Researcher: The target is a type II toxin-antitoxin system PemK/MazF family toxin from a Thorarchaeota archaeon.

Target sequence: MKHIQVRIRDIVYFDLGETRGHETNKTRPCLVTAIPSEAPHGKGPAGMVVVLPLTSSQHNFWTEVRVRKKGKMKNDSFVLCHQIRALDSSRAERRIAEIGSREMKRVKQVLRIMLGI

Starting minibinder sequence: MPSREERARDRRRVVRAVERGEGVSELRRLLRELARKLGEDHPIVKFLEALLEQADGSDDADEFALDAVALLVLVDFVESQ

A model of the two together, with the target as the first chain:
Amino acid sequence: MKHIQVRIRDIVYFDLGETRGHETNKTRPCLVTAIPSEAPHGKGPAGMVVVLPLTSSQHNFWTEVRVRKKGKMKNDSFVLCHQIRALDSSRAERRIAEIGSREMKRVKQVLRIMLGI
Amino acid sequence: MPSREERARDRRRVVRAVERGEGVSELRRLLRELARKLGEDHPIVKFLEALLEQADGSDDADEFALDAVALLVLVDFVESQ
């Protein structure tokens, strides 16, 4: 099975699965926020990516960050900063956009407040 | 807040525990330790409590522990430049 390459700030469709007790589409666009490197002592979670899902439905929550339509996105979308997920990178299916640095800075600001740091 | 090194150690412990089918047990231990260090009302502690509550209702309970790993990674991400 081939893996697509993903990078921080990419918006990528990931297979989220059905098993978490959430009403979630199997495949959703997600913002890649971190790609942990392997630990210096060897083993770590190979292929782990940390993502935040996007939705086209605006709920006006303070934890949502608007991303303007770009790349292959069909509409403006909203990053759901409160729905942090760890995924295997093999679940990446299609890269569709890269968010701007201003949008990423706003995501970091929301995360800082939300996490109390 | 635990140091970057402590967070890295905790992340590795959780990942290894998940590989052994012990992810929920390790998530509980992490929750207790962070509650002691940060206080029961700290947003990170509340986040971990919510993960544990969701895990109790799930067939894939250990996978929720990986979301705790993601949380610790995001702390590093927010603290970086």
């Amino acid at each position: 099975m081939k893996h697509i390459q993903v990078r921080i700030r990419d918006i990528v469709y990931f297979d989220l699965g059905e098993t978490r007790g959430h009403e979630t589409n199997k495949t959703r666009p997600c913002l890649v926020t971190a790609i942990p490197s392997e630990a210096p002592h060897g083993k770590g979670p190979a292929g782990m990516v940390v993502v935040l899902p996007l939705t086209s439905s605006q709920h006006n929550f303070w934890t949502e960050v608007r991303v303007r339509k770009k790349g292959k996105m069909k509409n403006d979308s909203f990053v759901l900063c409160h729905q942090i997920r760890a995924l295997d990178s093999s679940r990446a299916e299609r890269r569709i956009a890269e968010i701007g640095s201003r949008e990423m800075k706003r995501v970091k600001q929301v995360l800082r407040i939300m996490l109390g740091i | 807040m635990p140091s970057r090194e402590e967070r890295a150690r905790d992340r590795r412990r959780v990942v290894r525990a998940v590989e052994r089918g012990e992810g929920v047990s390790e998530l509980r231990r992490l929750l207790r330790e962070l509650a002691r260090k940060l206080g029961e009302d700290h947003p990170i502690v509340k986040f971990l409590e919510a993960l544990l509550e969701q895990a109790d209702g799930s067939d894939d309970a250990d996978e929720f522990a990986l979301d705790a790993v993601a949380l610790l990674v995001l702390v590093d991400f927010v603290e970086s430049q």

Modeller: All structures and changes in binding here are computed predictions, with no measurement to confirm them.

Researcher: What does P43M/V78E do to the binder?

Modeller: Predicted affinity is far lower, and no reliable pose emerges. In the parent sequence, Pro43 on helix 3 rests against target Leu115 and Gly116, while Val78 on helix 4 meets target Leu111, Arg112 and Ile117. Glutamate would bring a charge into that largely greasy patch, a plausible cost, though losing the rigid proline could also matter.

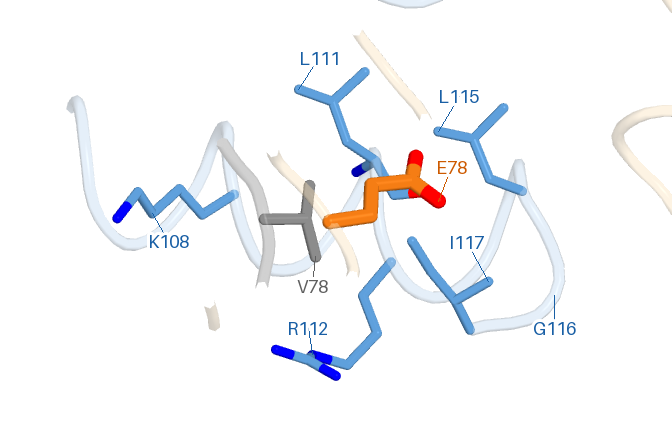
V78E is laid onto the parent pose near target Leu111, Arg112 and Ile117, with the old side chain gray, the new one orange and target residues blue. These views use one predicted model apiece and draw its polar contacts as dashes; the text follows the consensus of the predictions, so the two can differ.

Researcher: How about R12F/V78D?

Modeller: This variant is much less likely to bind, by the model, and cannot be placed with confidence. Binder Arg12, on helix 1, has no lasting target contact to lose. Suspicion therefore falls on Asp78, another acid beside target Leu111 and Ile117, although it is not tested alone.

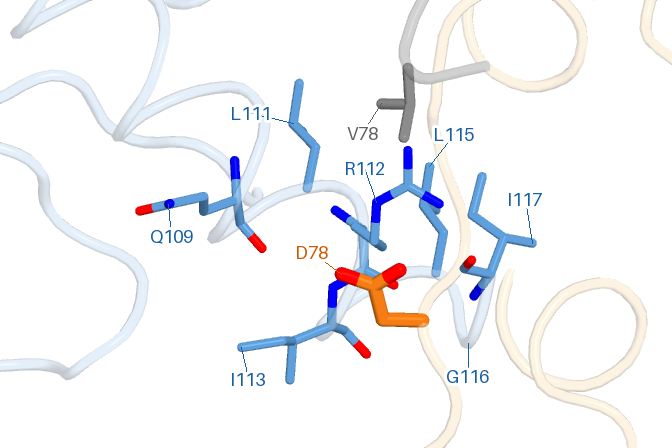
V78D is overlaid on the parent pose beside target Leu111, Arg112 and Ile117.

Researcher: What happens with R12Y/A70V?

Modeller: The predicted effect is negative, and the docking becomes uncertain. Binder Ala70, on helix 4, sits against target Val50 and Ala86. A branched valine may be too bulky there, but a contribution from Tyr12 cannot be excluded.

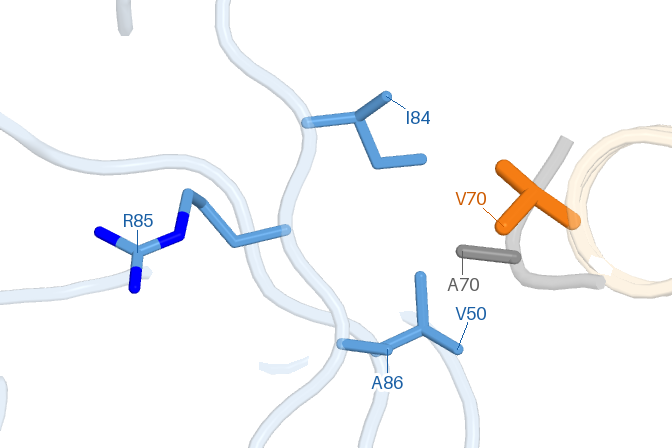
A70V is shown with target Val50, Ile84, Arg85 and Ala86.

Researcher: And V15E/P43L?

Modeller: It comes out far behind in the prediction, without a dependable pose. Binder Val15 normally touches target Pro45, a nonpolar contact poorly suited to glutamate. Replacing binder Pro43 might also disturb how helix 3 meets target Leu115. Either could be responsible, and the starting design remains the parent sequence.

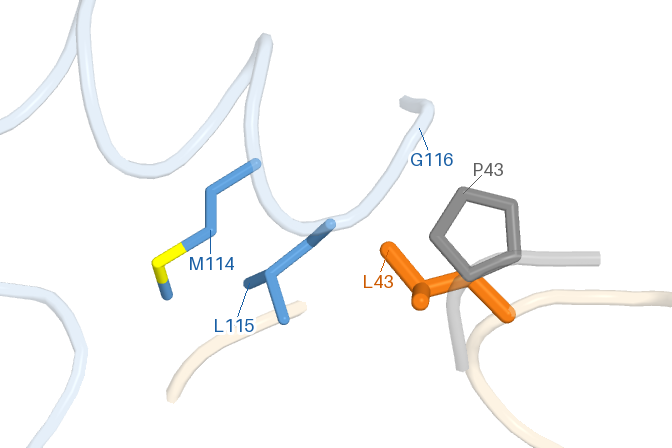
P43L appears next to target Met114, Leu115 and Gly116.

Researcher: What does the model make of F77W/V78L?

Modeller: Predicted affinity is much higher, so this becomes the parent sequence. Binder Phe77 lies against target Thr33, Met104, Lys108 and Leu111; tryptophan gives up Leu111 but reaches Ile8 and Ala34. Binder Leu78 keeps valine's contacts, including the backbone hydrogen bond to target Arg112, and adds Lys108. Binder Gln81 now touches and hydrogen-bonds to that lysine, while binder Leu74 loses target Val50. The larger hydrophobic side chains probably fill this area better, though the credit belongs to the pair.

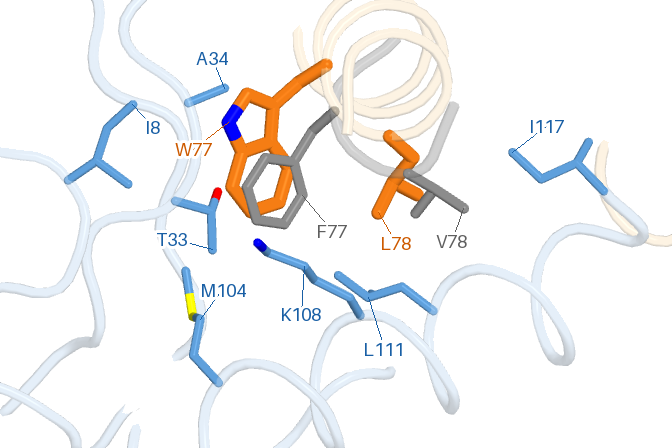
F77W/V78L is shown among target Ile8, Thr33, Ala34, Met104, Lys108, Leu111 and Ile117.

Researcher: What follows from F64Y/L78R?

Modeller: The pair is predicted to diminish binding sharply, leaving no trustworthy pose. Binder Phe64, on helix 4, leans on target Arg20, and tyrosine preserves its ring. Arg78 is the more drastic change, putting a positive charge between target Lys108 and Arg112 in place of leucine's hydrophobic packing. I suspect it more.

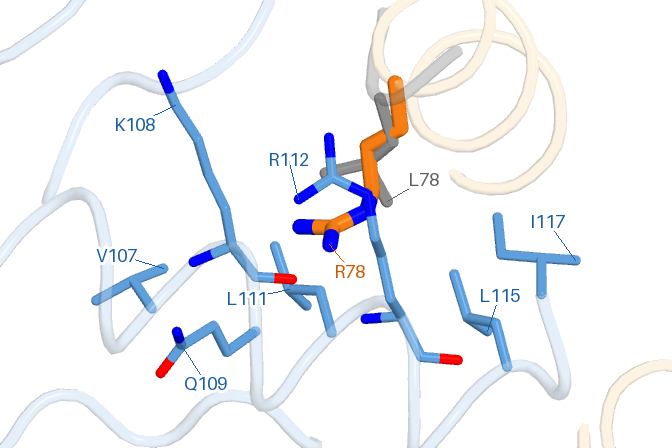
L78R is superimposed on the parent pose near target Lys108, Leu111, Arg112 and Ile117.

Researcher: And F64L/L78I?

Modeller: Predicted affinity is far lower. Binder Leu64 still touches target Arg20. Ile78 retains target Leu111, Arg112 and Ile117 but misses Lys108. Isoleucine branches close to the backbone, like valine, and may fit less well than leucine. Still, the contact changes are small for such a drop, and the mutations are not separated.

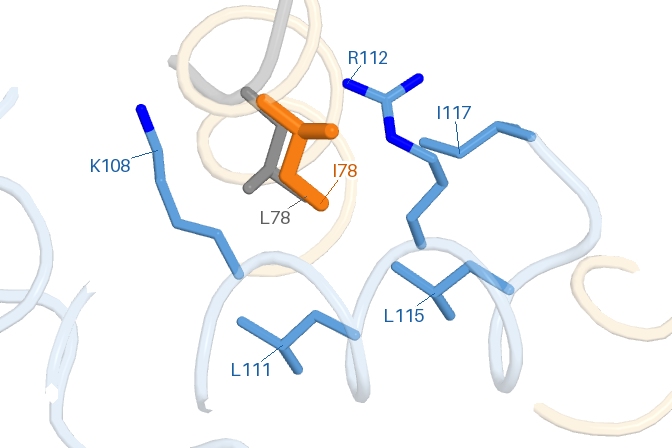
L78I is drawn with target Lys108, Leu111, Arg112 and Ile117.

Researcher: Where does F47D/L74Q land?

Modeller: Far behind in the prediction, with no convincing placement. Binder Phe47 on helix 3 and Leu74 on helix 4 both press against target Ile84, and Leu74 also meets Leu111. Polar replacements would give up water there without obvious hydrogen-bonding partners, which probably undermines this hydrophobic patch.

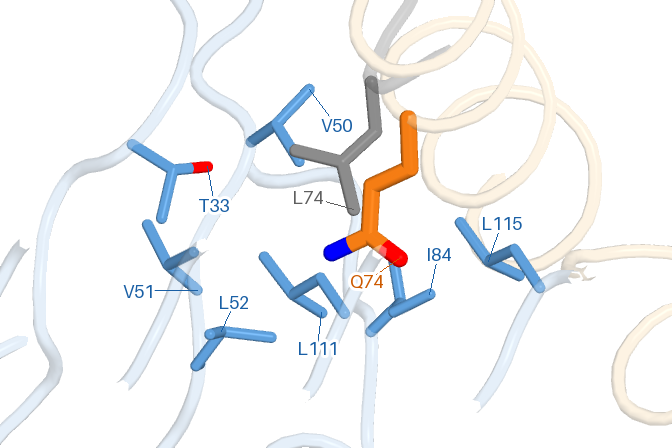
L74Q is laid onto the parent pose near target Val50, Ile84 and Leu111.

Researcher: What about V69D/Q81D?

Modeller: By the model, binding is much less likely, and the pose is unresolved. Binder Val69 on helix 4 covers target Met48, a poor neighbor for aspartate. At the binder's tail, the other mutation removes the glutamine that hydrogen-bonds to target Lys108. An acid could pair with that lysine, but nothing here shows that it does.

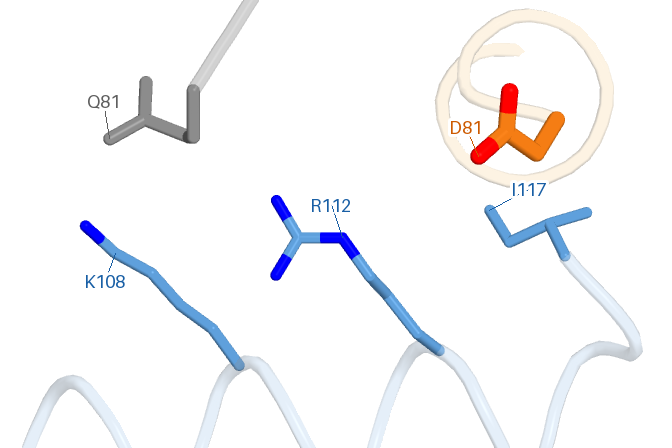
Q81D is overlaid on the parent pose with target Lys108, Arg112 and Ile117.

Researcher: How does M1P/L74F fare?

Modeller: The predicted effect is strongly negative, with no settled binding arrangement. Binder Met1 only grazes target Ile117, whereas Leu74 nestles against target Ile84 and Leu111. Phenylalanine is hydrophobic too, but its broad ring may not fit. Position 74 may need leucine's shape as well as its greasiness, although Pro1 is not ruled out.

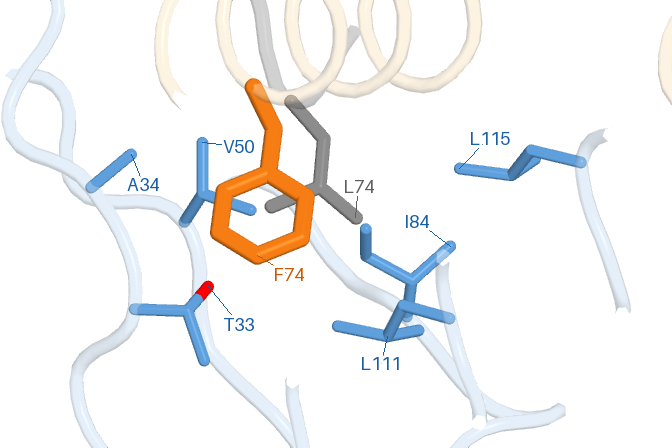
L74F is shown amid target Val50, Ile84, Leu111 and Leu115.

Researcher: What is the result for D60Q/F64Y?

Modeller: It is predicted to boost binding and becomes the parent sequence. Binder Asp60, in a loop, has no consistent target contact, while Gln60 brushes target Glu18 and Thr19. Binder Tyr64 lies against target Arg20 just as phenylalanine does. Removing a negative charge near Glu18 may help, as may the tyrosine hydroxyl, but neither is isolated. Tyrosine's presence here also supports blaming Arg78 in F64Y/L78R.

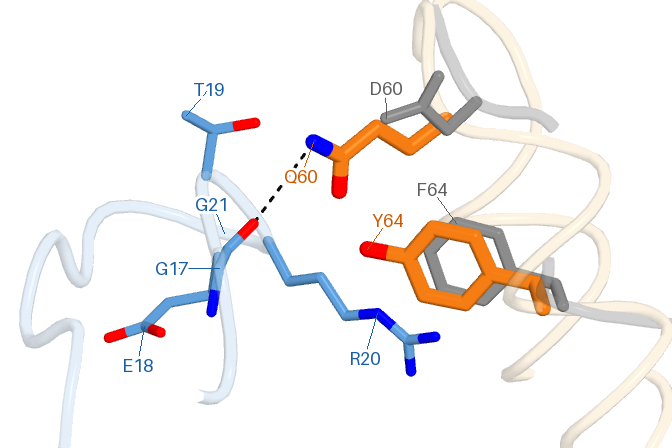
D60Q/F64Y appears beside target Glu18, Thr19 and Arg20.

Researcher: And L66W/Q81D?

Modeller: Predicted affinity is much lower. Binder position 66, on helix 4, only skims target Met48 and Ala86 with either side chain. Asp81 trades glutamine's hydrogen bond for salt bridges to target Lys108 and Arg112. That looks attractive, so the contacts do not explain the loss. Exposed salt bridges often contribute little, and the bulky tryptophan may carry a cost of its own.

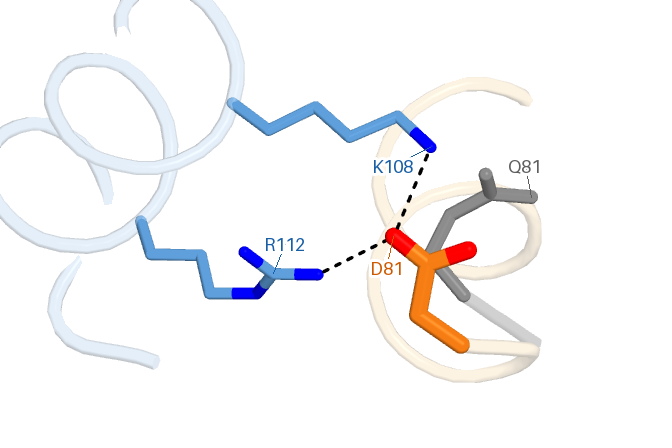
Q81D is drawn with target Lys108 and Arg112.

Researcher: What does A70G/V73A do?

Modeller: It comes out ahead in the prediction and is carried forward. Both helix 4 side chains shrink. Gly70 only lightly touches target Val50 and Ala86, where alanine packs, and Ala73 keeps target Pro36 but lets go of Val50. Meanwhile, binder Glu63 gains a salt bridge to target Arg91. Less bulk may let the helix settle more favorably, which fits the setback with R12Y/A70V, though neither mutation can claim the gain alone.

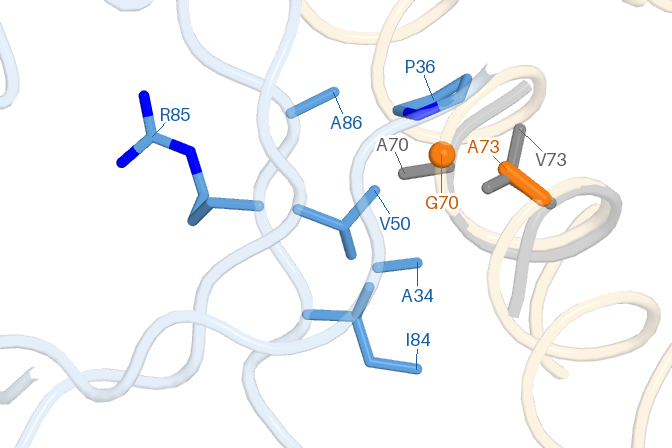
A70G/V73A is shown facing target Pro36, Val50 and Ala86.

Researcher: How does V69I/W77F compare?

Modeller: This variant is far less likely to bind, by the model. Binder Ile69 keeps valine's contact with target Met48. Phe77 still reaches target Ile8, Ala34, Met104 and Lys108 but loses Thr33, and binder Gln81 stops packing against Lys108. That suggests tryptophan's larger ring matters, consistent with F77W/V78L, although the extra bulk at 69 could contribute.

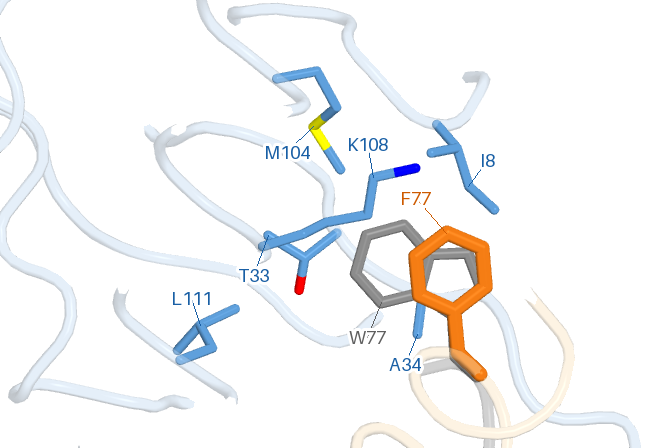
W77F is shown among target Ile8, Thr33, Ala34, Met104 and Lys108.

Researcher: What about Q60K/Y64E?

Modeller: Predicted affinity is about the same, and the parent sequence stays. In the parent, binder Gln60 now rests on target Glu18, and Tyr64 on target Arg20. Neither replacement holds a steady contact, despite the complementary charges, and binder Glu63 loses its salt bridge to target Arg91. These edge contacts appear dispensable, so a ring at 64 is not essential, and Ile78 becomes the likelier cause of the F64L/L78I drop.

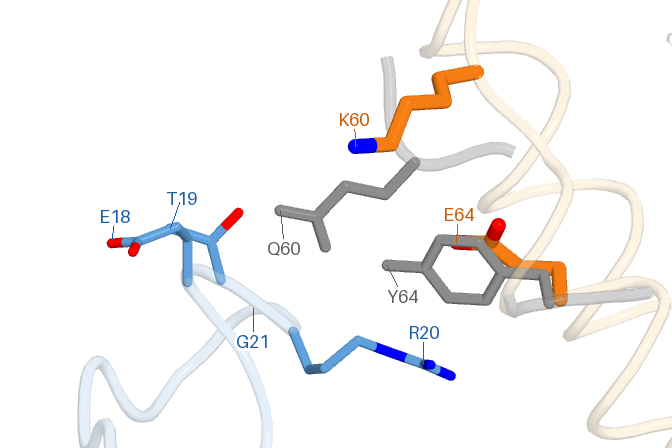
Q60K/Y64E appears near target Glu18, Thr19 and Arg20.

Researcher: And L71Q/Q81K?

Modeller: The mutations are predicted to diminish binding greatly, and no credible pose remains. Binder Leu71, on helix 4, supplies a hydrophobic contact with target Leu115 that glutamine would match poorly. Lys81 would put a positive charge beside target Lys108, where glutamine hydrogen-bonds. Both are plausible liabilities.

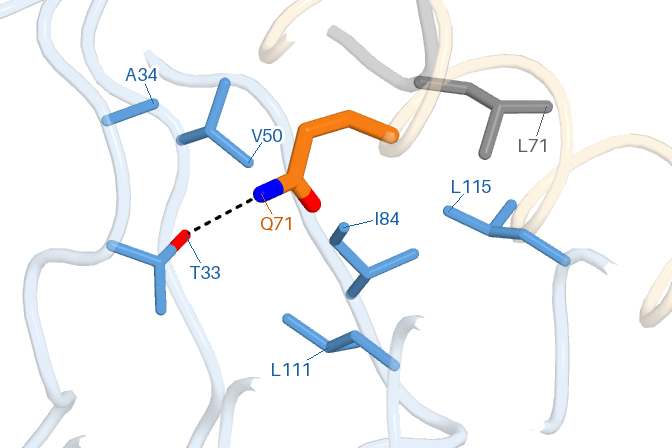
L71Q is superimposed on the parent pose near target Ile84, Leu111 and Leu115.

Researcher: Which design is best overall?

Modeller: The one carrying D60Q/F64Y/A70G/V73A/F77W/V78L. Its predicted affinity is far higher than the starting design's, and its interface is modelled with confidence.

Final sequence: MPSREERARDRRRVVRAVERGEGVSELRRLLRELARKLGEDHPIVKFLEALLEQADGSDQADEYALDAVGLLALVDWLESQ

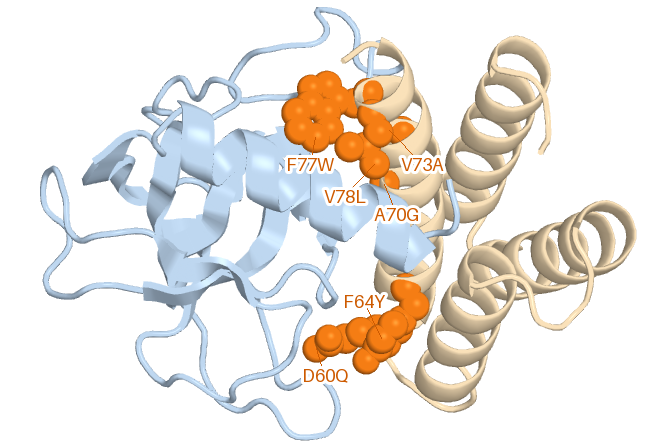
The final complex has the target in pale blue and the binder in pale orange, with side chains that differ from the start as orange spheres.

Researcher: So what does this target want from a binder?

Modeller: The predictions favor a closely fitted hydrophobic face on helix 4. They prefer tryptophan at 77, against target Ile8, Thr33, Ala34, Met104 and Lys108, together with leucine at 78, against target Leu111, Arg112 and Ile117. Binder Val69, Leu71, Leu74 and Val75 extend that face, supported by Pro43, Ile44 and Phe47 on helix 3. Small residues are favored at 70 and 73, opposite target Val50 and Pro36.

Around the rim, the best model has binder Gln81 hydrogen-bonding to target Lys108. Binder Asp67 pairs with target Arg20 and Arg85, Glu63 with Arg85 and Arg91, and Arg11 with Glu38, though these three binder residues are never varied. Positions 60 and 64 appear more forgiving.

Since every variant pairs mutations, the individual preferences are inferences. Taken together, the predictions argue against charged or polar residues on the hydrophobic face, especially at 78, against extra bulk at 70 or 74, against replacing Pro43 or Gln81, and against assuming that an added salt bridge makes a better design.